Minibinder variants against the bacterial protein TrpR YerC/YecD

Target sequence: MFEPKIRNEQTDLLMEAMQKLQSAEDAYRFFEDICTIAEVKSMAQRIEVARLLRAGVTYQEIAKETGASSATISRVNRALLYGADGYRRVLDALESTEE

Starting binder sequence: SLKEELKAGLRFTDQKKDLLVNAYLNDIKLSPETVKELIALFKAVFDDLLGDDFKKAVKDAKAEAPSAQDALYDIFFFSYQFTKERLAAQ

All structures and outcomes here were computed, not measured in an assay.

(1) The first variant combined D60M in the binder's helix 3 with F82Q in helix 4. The starting design had no reliable placement on the target, so neither old residue had contacts to assign. Predicted affinity was lower, and the start remained the running best. The variant could not be placed either, leaving no contacts to explain the drop.

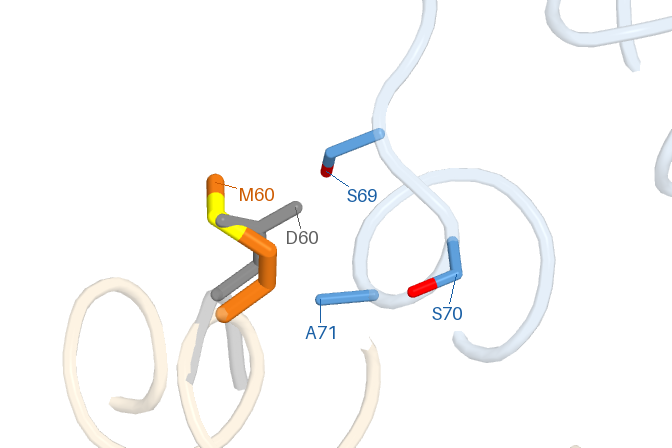
D60M is shown with target Ser69, Ser70 and Ala71, with the old side chain in gray, the new one in orange and target residues in blue. Only one of the repeated predictions is pictured each time, with dashes for its possible hydrogen bonds; the description keeps to bonds found in a majority of the models.

(2) L25R in helix 1 and F77I in helix 4 were made together on the start, whose contacts were unknown. Predicted affinity rose, and this variant became the running best, now with a defined interface. Binder Arg25 lay against target Tyr82 and hydrogen-bonded to its backbone, and also made a backbone hydrogen bond to target Lys5. Binder Ile77 nestled among target Asn77, Arg78 and Tyr82. Arginine's polar reach and isoleucine's compact shape may both have helped, but neither edit was tested alone.

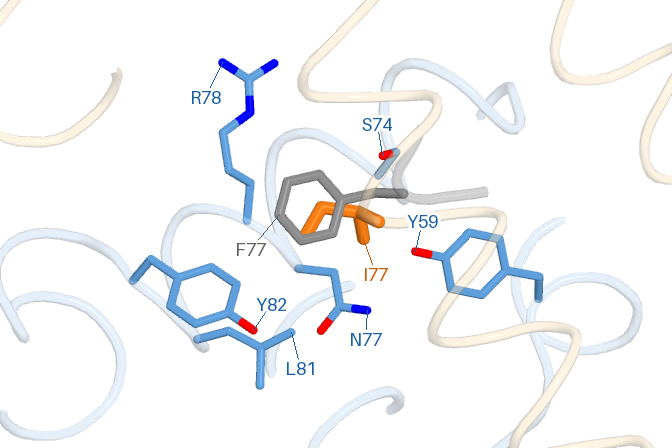
F77I is shown with target Tyr59, Ser74, Asn77, Arg78, Leu81 and Tyr82.

(3) Y73A removed a helix 4 ring that rested against target Arg78. Predicted affinity fell below that of the running best, and the edit was dropped. The binder no longer docked reliably, perhaps because alanine was too short to support the arginine's long side chain.

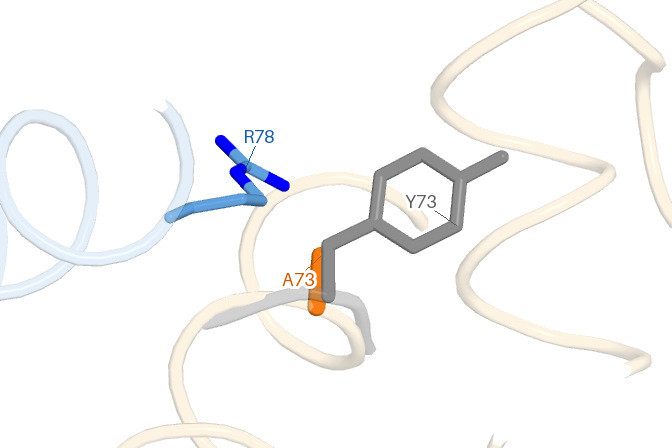
Y73A is shown beside target Arg78.

(4) F78I and Q81G changed two helix 4 residues: binder Phe78 touched target Tyr59, Ser70 and Ser74, and binder Gln81 touched the same tyrosine. The pair lowered predicted affinity and was set aside. No dependable complex emerged. Both edits probably removed packing around target Tyr59, and glycine may also have loosened the helix, though their effects could not be separated.

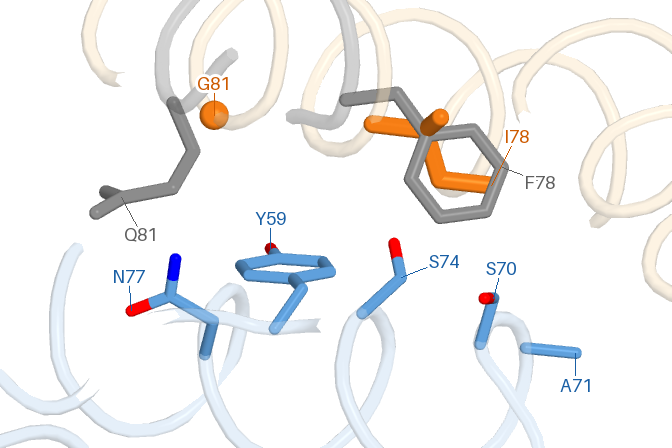
F78I and Q81G are shown with target Tyr59, Ser70, Ala71, Ser74 and Asn77.

(5) Y24E replaced a helix 1 tyrosine that leaned on target Arg78 and Tyr82 and made a backbone hydrogen bond to target Lys5. Predicted affinity was essentially unchanged, so the running best stood. Binder Glu24 kept the backbone bond and formed a salt bridge with target Arg78, while binder Asp70 gained one with target Arg75. Packing was lost between binder Arg25 and target Tyr82, and between binder Asp27 and target Lys5. The added charge pairs seem to have roughly offset the lost packing.

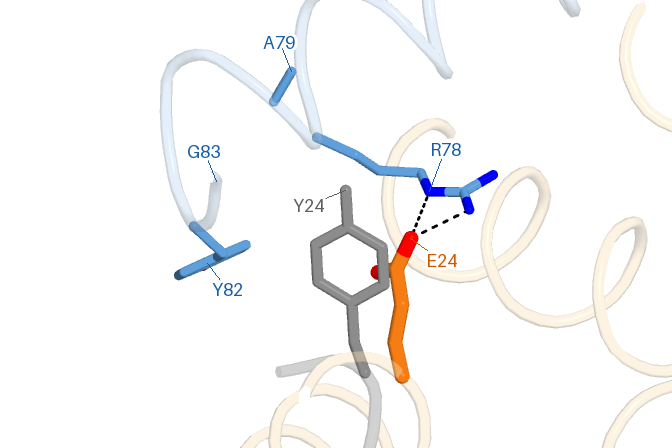
Y24E is shown with target Arg78, Ala79, Tyr82 and Gly83.

(6) A65L enlarged a residue in the loop between binder helices 3 and 4, where alanine had only grazed target Arg75. Predicted affinity was far lower, and the edit was discarded. The variant's placement was uncertain, but leucine may have crowded the interface or disturbed the turn into helix 4.

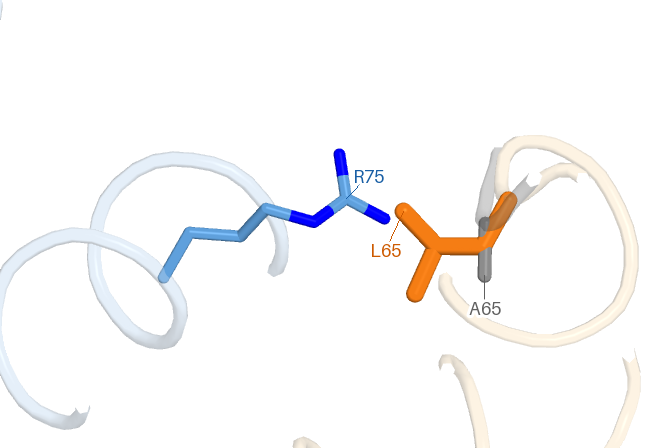
A65L is shown near target Arg75, with the variant laid onto the earlier design's pose.

(7) A65Y changed the same loop alanine beside target Arg75, while F76L replaced a helix 4 ring that contacted target Tyr82. Predicted affinity dropped steeply, and neither edit was kept. No trustworthy contacts could be assigned. Extra bulk in the loop, loss of the aromatic contact, or both could have been responsible.

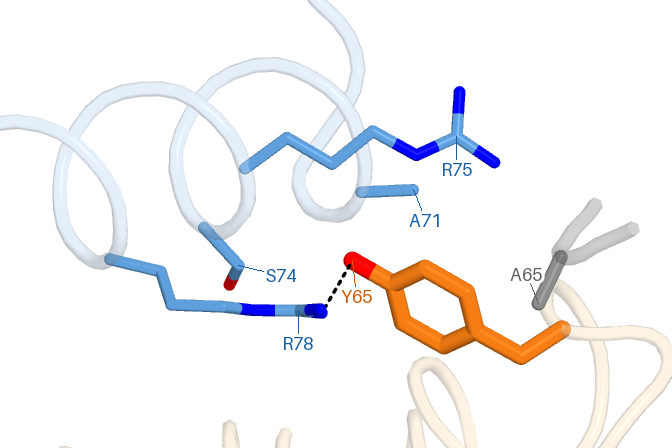
A65Y is shown with target Ala71, Ser74, Arg75 and Arg78.

(8) A65G and F76V shrank both of those binder residues, removing the methyl group near target Arg75 and the ring against target Tyr82. Again predicted affinity was far lower, and the running best was retained. The binder found no settled position. Glycine may have made the loop too flexible, and valine is short and less suited to a helix. Because binder Phe76 was never changed alone, its own importance remained unresolved.

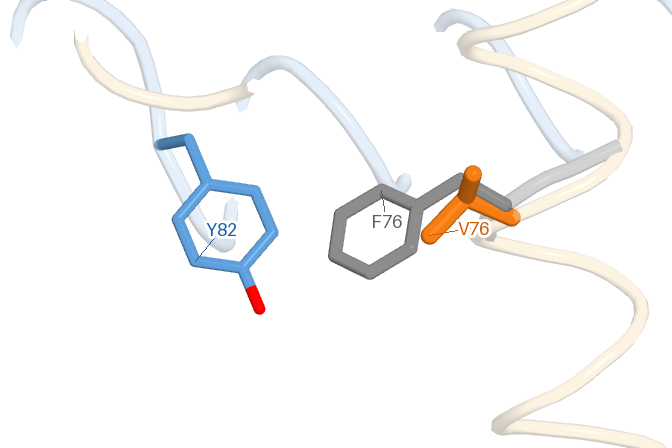
F76V is shown near target Tyr82, with the variant superimposed on the earlier design's pose.

(9) Y24R put a positive charge in place of the helix 1 tyrosine that touched target Arg78 and Tyr82 and had a backbone bond to target Lys5. The variant had far lower predicted affinity and was dropped. It lacked a reliable binding arrangement. Since glutamate had been tolerated here, repulsion from target Arg78 and Lys5 seemed a likelier cause than loss of the ring alone.

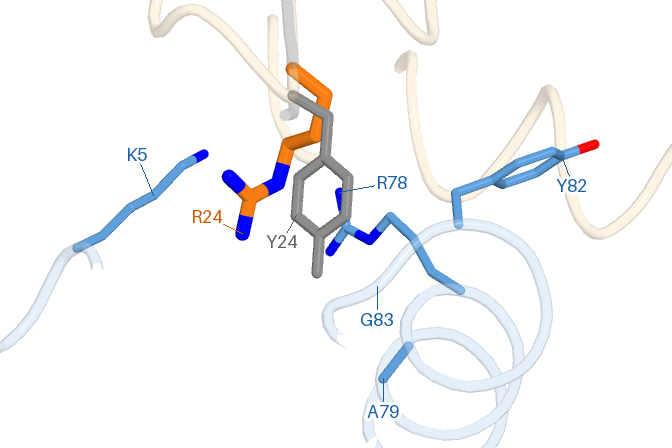
Y24R is shown with target Lys5, Arg78, Ala79, Tyr82 and Gly83.

(10) Y24R was next paired with P66L, replacing both that tyrosine and a binder loop proline in faint contact with target Arg75. Predicted affinity was far below the running best, and the pair was rejected. The complex was again unresolved. Y24R had caused a large drop by itself, so this variant revealed little about the proline.

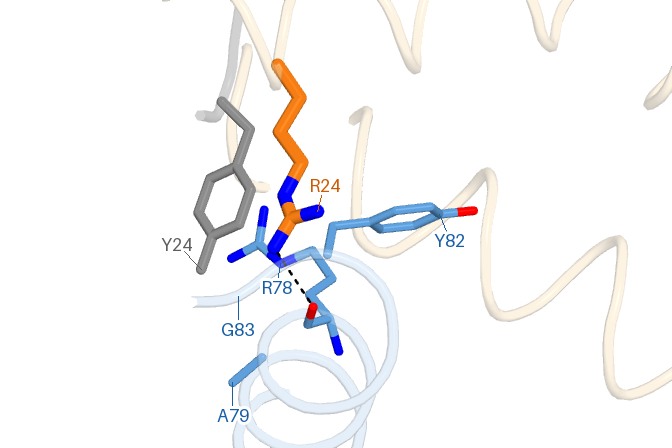
Y24R is shown beside target Arg78, Ala79, Tyr82 and Gly83.

(11) R25Y and E64N altered helices 1 and 3. Binder Arg25 had engaged target Lys5 and Tyr82, while binder Glu64 hydrogen-bonded to target Ser69 and touched target Ala71. Together the edits sharply lowered predicted affinity, and neither was carried forward. No clear docking remained. Tyrosine may have failed to reproduce arginine's hydrogen bonding, and asparagine may have fallen short of the serine.

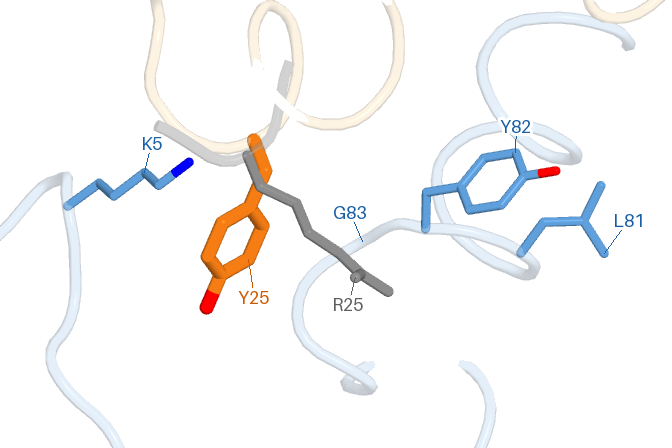
R25Y is shown with target Lys5, Leu81, Tyr82 and Gly83.

(12) E85Y replaced a helix 4 glutamate that lay against target Thr58 and hydrogen-bonded to the backbone of target Tyr59. Predicted affinity was lower, so glutamate stayed. Binder Tyr85 still touched the threonine but lacked the hydrogen bond, and binder Asp74 lost its backbone hydrogen bond to target Ser74. Packing alone apparently could not replace these polar anchors.

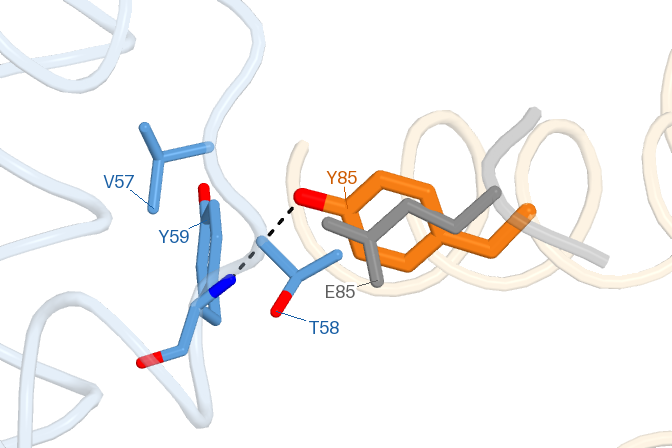
E85Y is shown with target Val57, Thr58 and Tyr59.

(13) I77K introduced a charge where the helix 4 isoleucine sat among target Asn77, Arg78 and Tyr82. A large fall in predicted affinity followed, and isoleucine was retained. The variant could not be positioned with confidence. Lysine probably gave up snug nonpolar packing while bringing a like charge close to target Arg78.

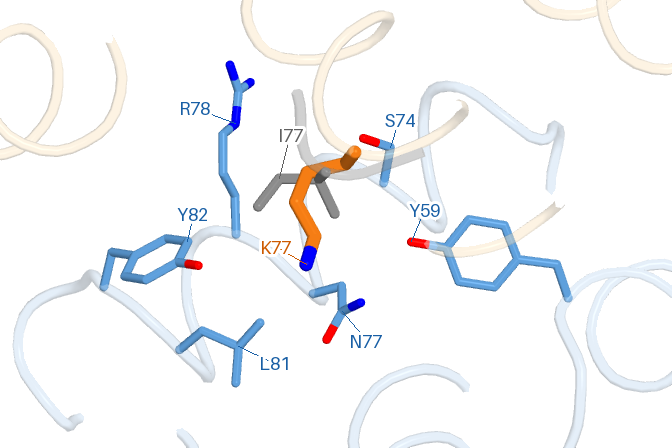
I77K is shown with target Tyr59, Ser74, Asn77, Arg78, Leu81 and Tyr82.

(14) D70E and Y80E placed two glutamates in helix 4. Binder Asp70 had formed a salt bridge with target Arg78, and binder Tyr80 had rested on target Leu81. Predicted affinity was higher, and both edits entered the running best. Binder Glu70 paired with both target Arg75 and Arg78, plausibly thanks to its longer reach, while binder Glu80 hydrogen-bonded to target Tyr82. Either new interaction could have contributed.

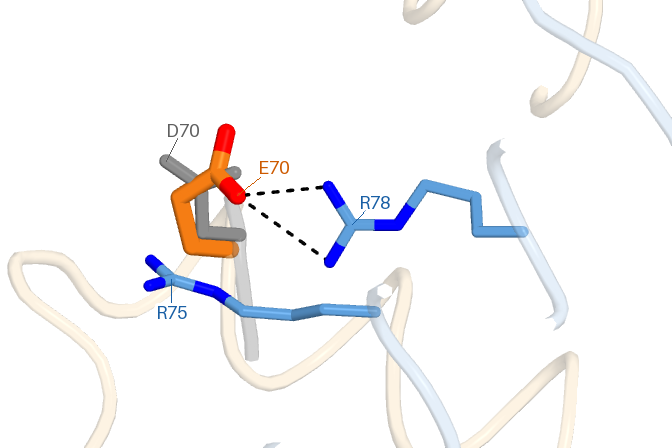
D70E is shown with target Arg75 and Arg78.

(15) Y73L exchanged the helix 4 tyrosine lying against target Arg78 for leucine. This raised predicted affinity and was carried forward. Binder Leu73 kept the arginine contact, binder Tyr24 gained a contact with target Gly83, and binder Arg25 lost its backbone bond to target Lys5. Given the earlier drop with alanine, the position appeared to need nonpolar bulk but not a ring.

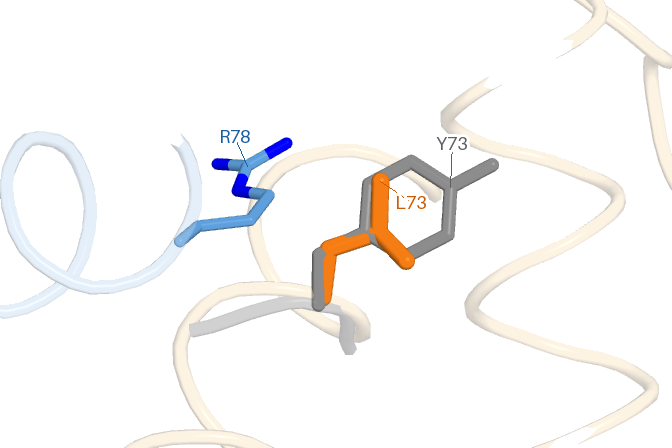
Y73L is shown beside target Arg78.

(16) F82V shortened a helix 4 side chain that contacted target Tyr59. Predicted affinity was far higher, making this variant the running best. Binder Val82 still touched that tyrosine, and binder Arg25 regained its backbone bond to target Lys5. A smaller hydrophobic group may have let the binder seat better, although the contacts did not explain the size of the gain. Polar glutamine had accompanied a drop here, but on the starting design and alongside D60M.

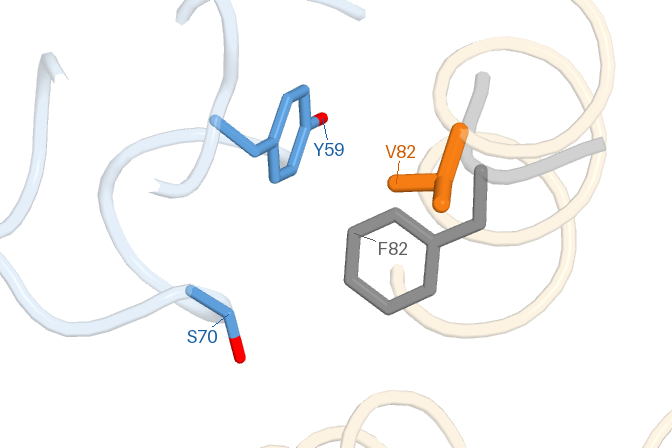
F82V is shown with target Tyr59 and Ser70.

(17) D60E lengthened a helix 3 aspartate that just brushed target Ser69, Ser70 and Ala71. Predicted affinity stayed about level, and the edit was not adopted. Binder Glu60 hydrogen-bonded to both the backbone and side chain of target Ser70. The cost of ordering a longer side chain and displacing water may have cancelled any benefit.

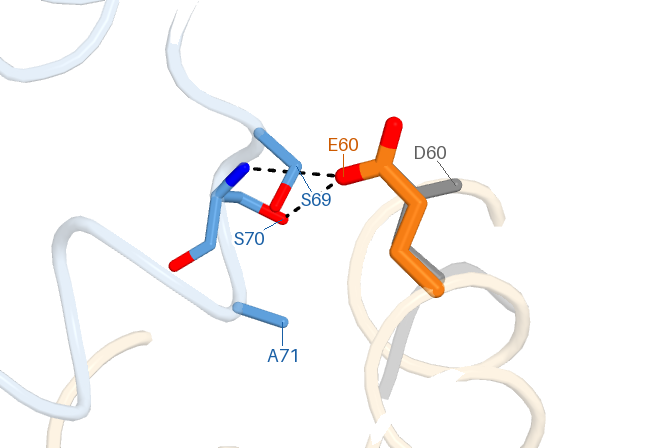
D60E is shown with target Ser69, Ser70 and Ala71.

The best design overall was variant 16, carrying L25R, D70E, Y73L, F77I, Y80E and F82V. Its predicted affinity was far higher than the start's, and its interface was modelled with confidence.

Final binder sequence: SLKEELKAGLRFTDQKKDLLVNAYRNDIKLSPETVKELIALFKAVFDDLLGDDFKKAVKDAKAEAPSAQEALLDIFIFSEQVTKERLAAQ

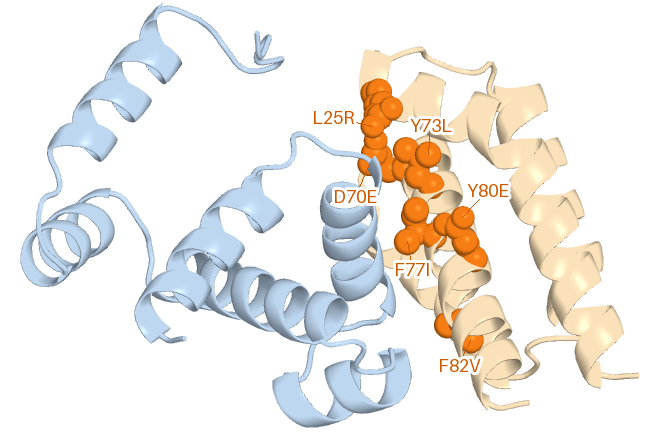
The whole final complex is shown with the target in pale blue, the binder in pale orange and the side chains that differ from the start as orange spheres.

The predictions favored an interface carried mainly by binder helix 4, combining acids with moderately sized hydrophobic groups. Binder Glu70 and Asp74 paired with target Arg75 and Arg78, while binder Leu73 and Ile77 lay along the latter arginine. Binder Phe78, Gln81 and a compact Val82 gathered around target Tyr59, whose backbone was held by binder Glu85.

Helix 1 supplied a second patch, where binder Val21, Tyr24 and Arg25 surrounded target Tyr82, joined by a hydrogen bond from Glu80 on binder helix 4. Binder position 24 accepted either tyrosine or glutamate. Two more acids completed the interface, with binder Asp27 meeting target Lys5 and binder Glu64 meeting target Ser69.

On the binder, the predictions argued against positive charge at 24 or 77, alanine at 73, tyrosine at 85 and added bulk at 65. They also favored keeping Glu64, Phe76, Phe78 and Gln81, though that evidence came only from paired edits.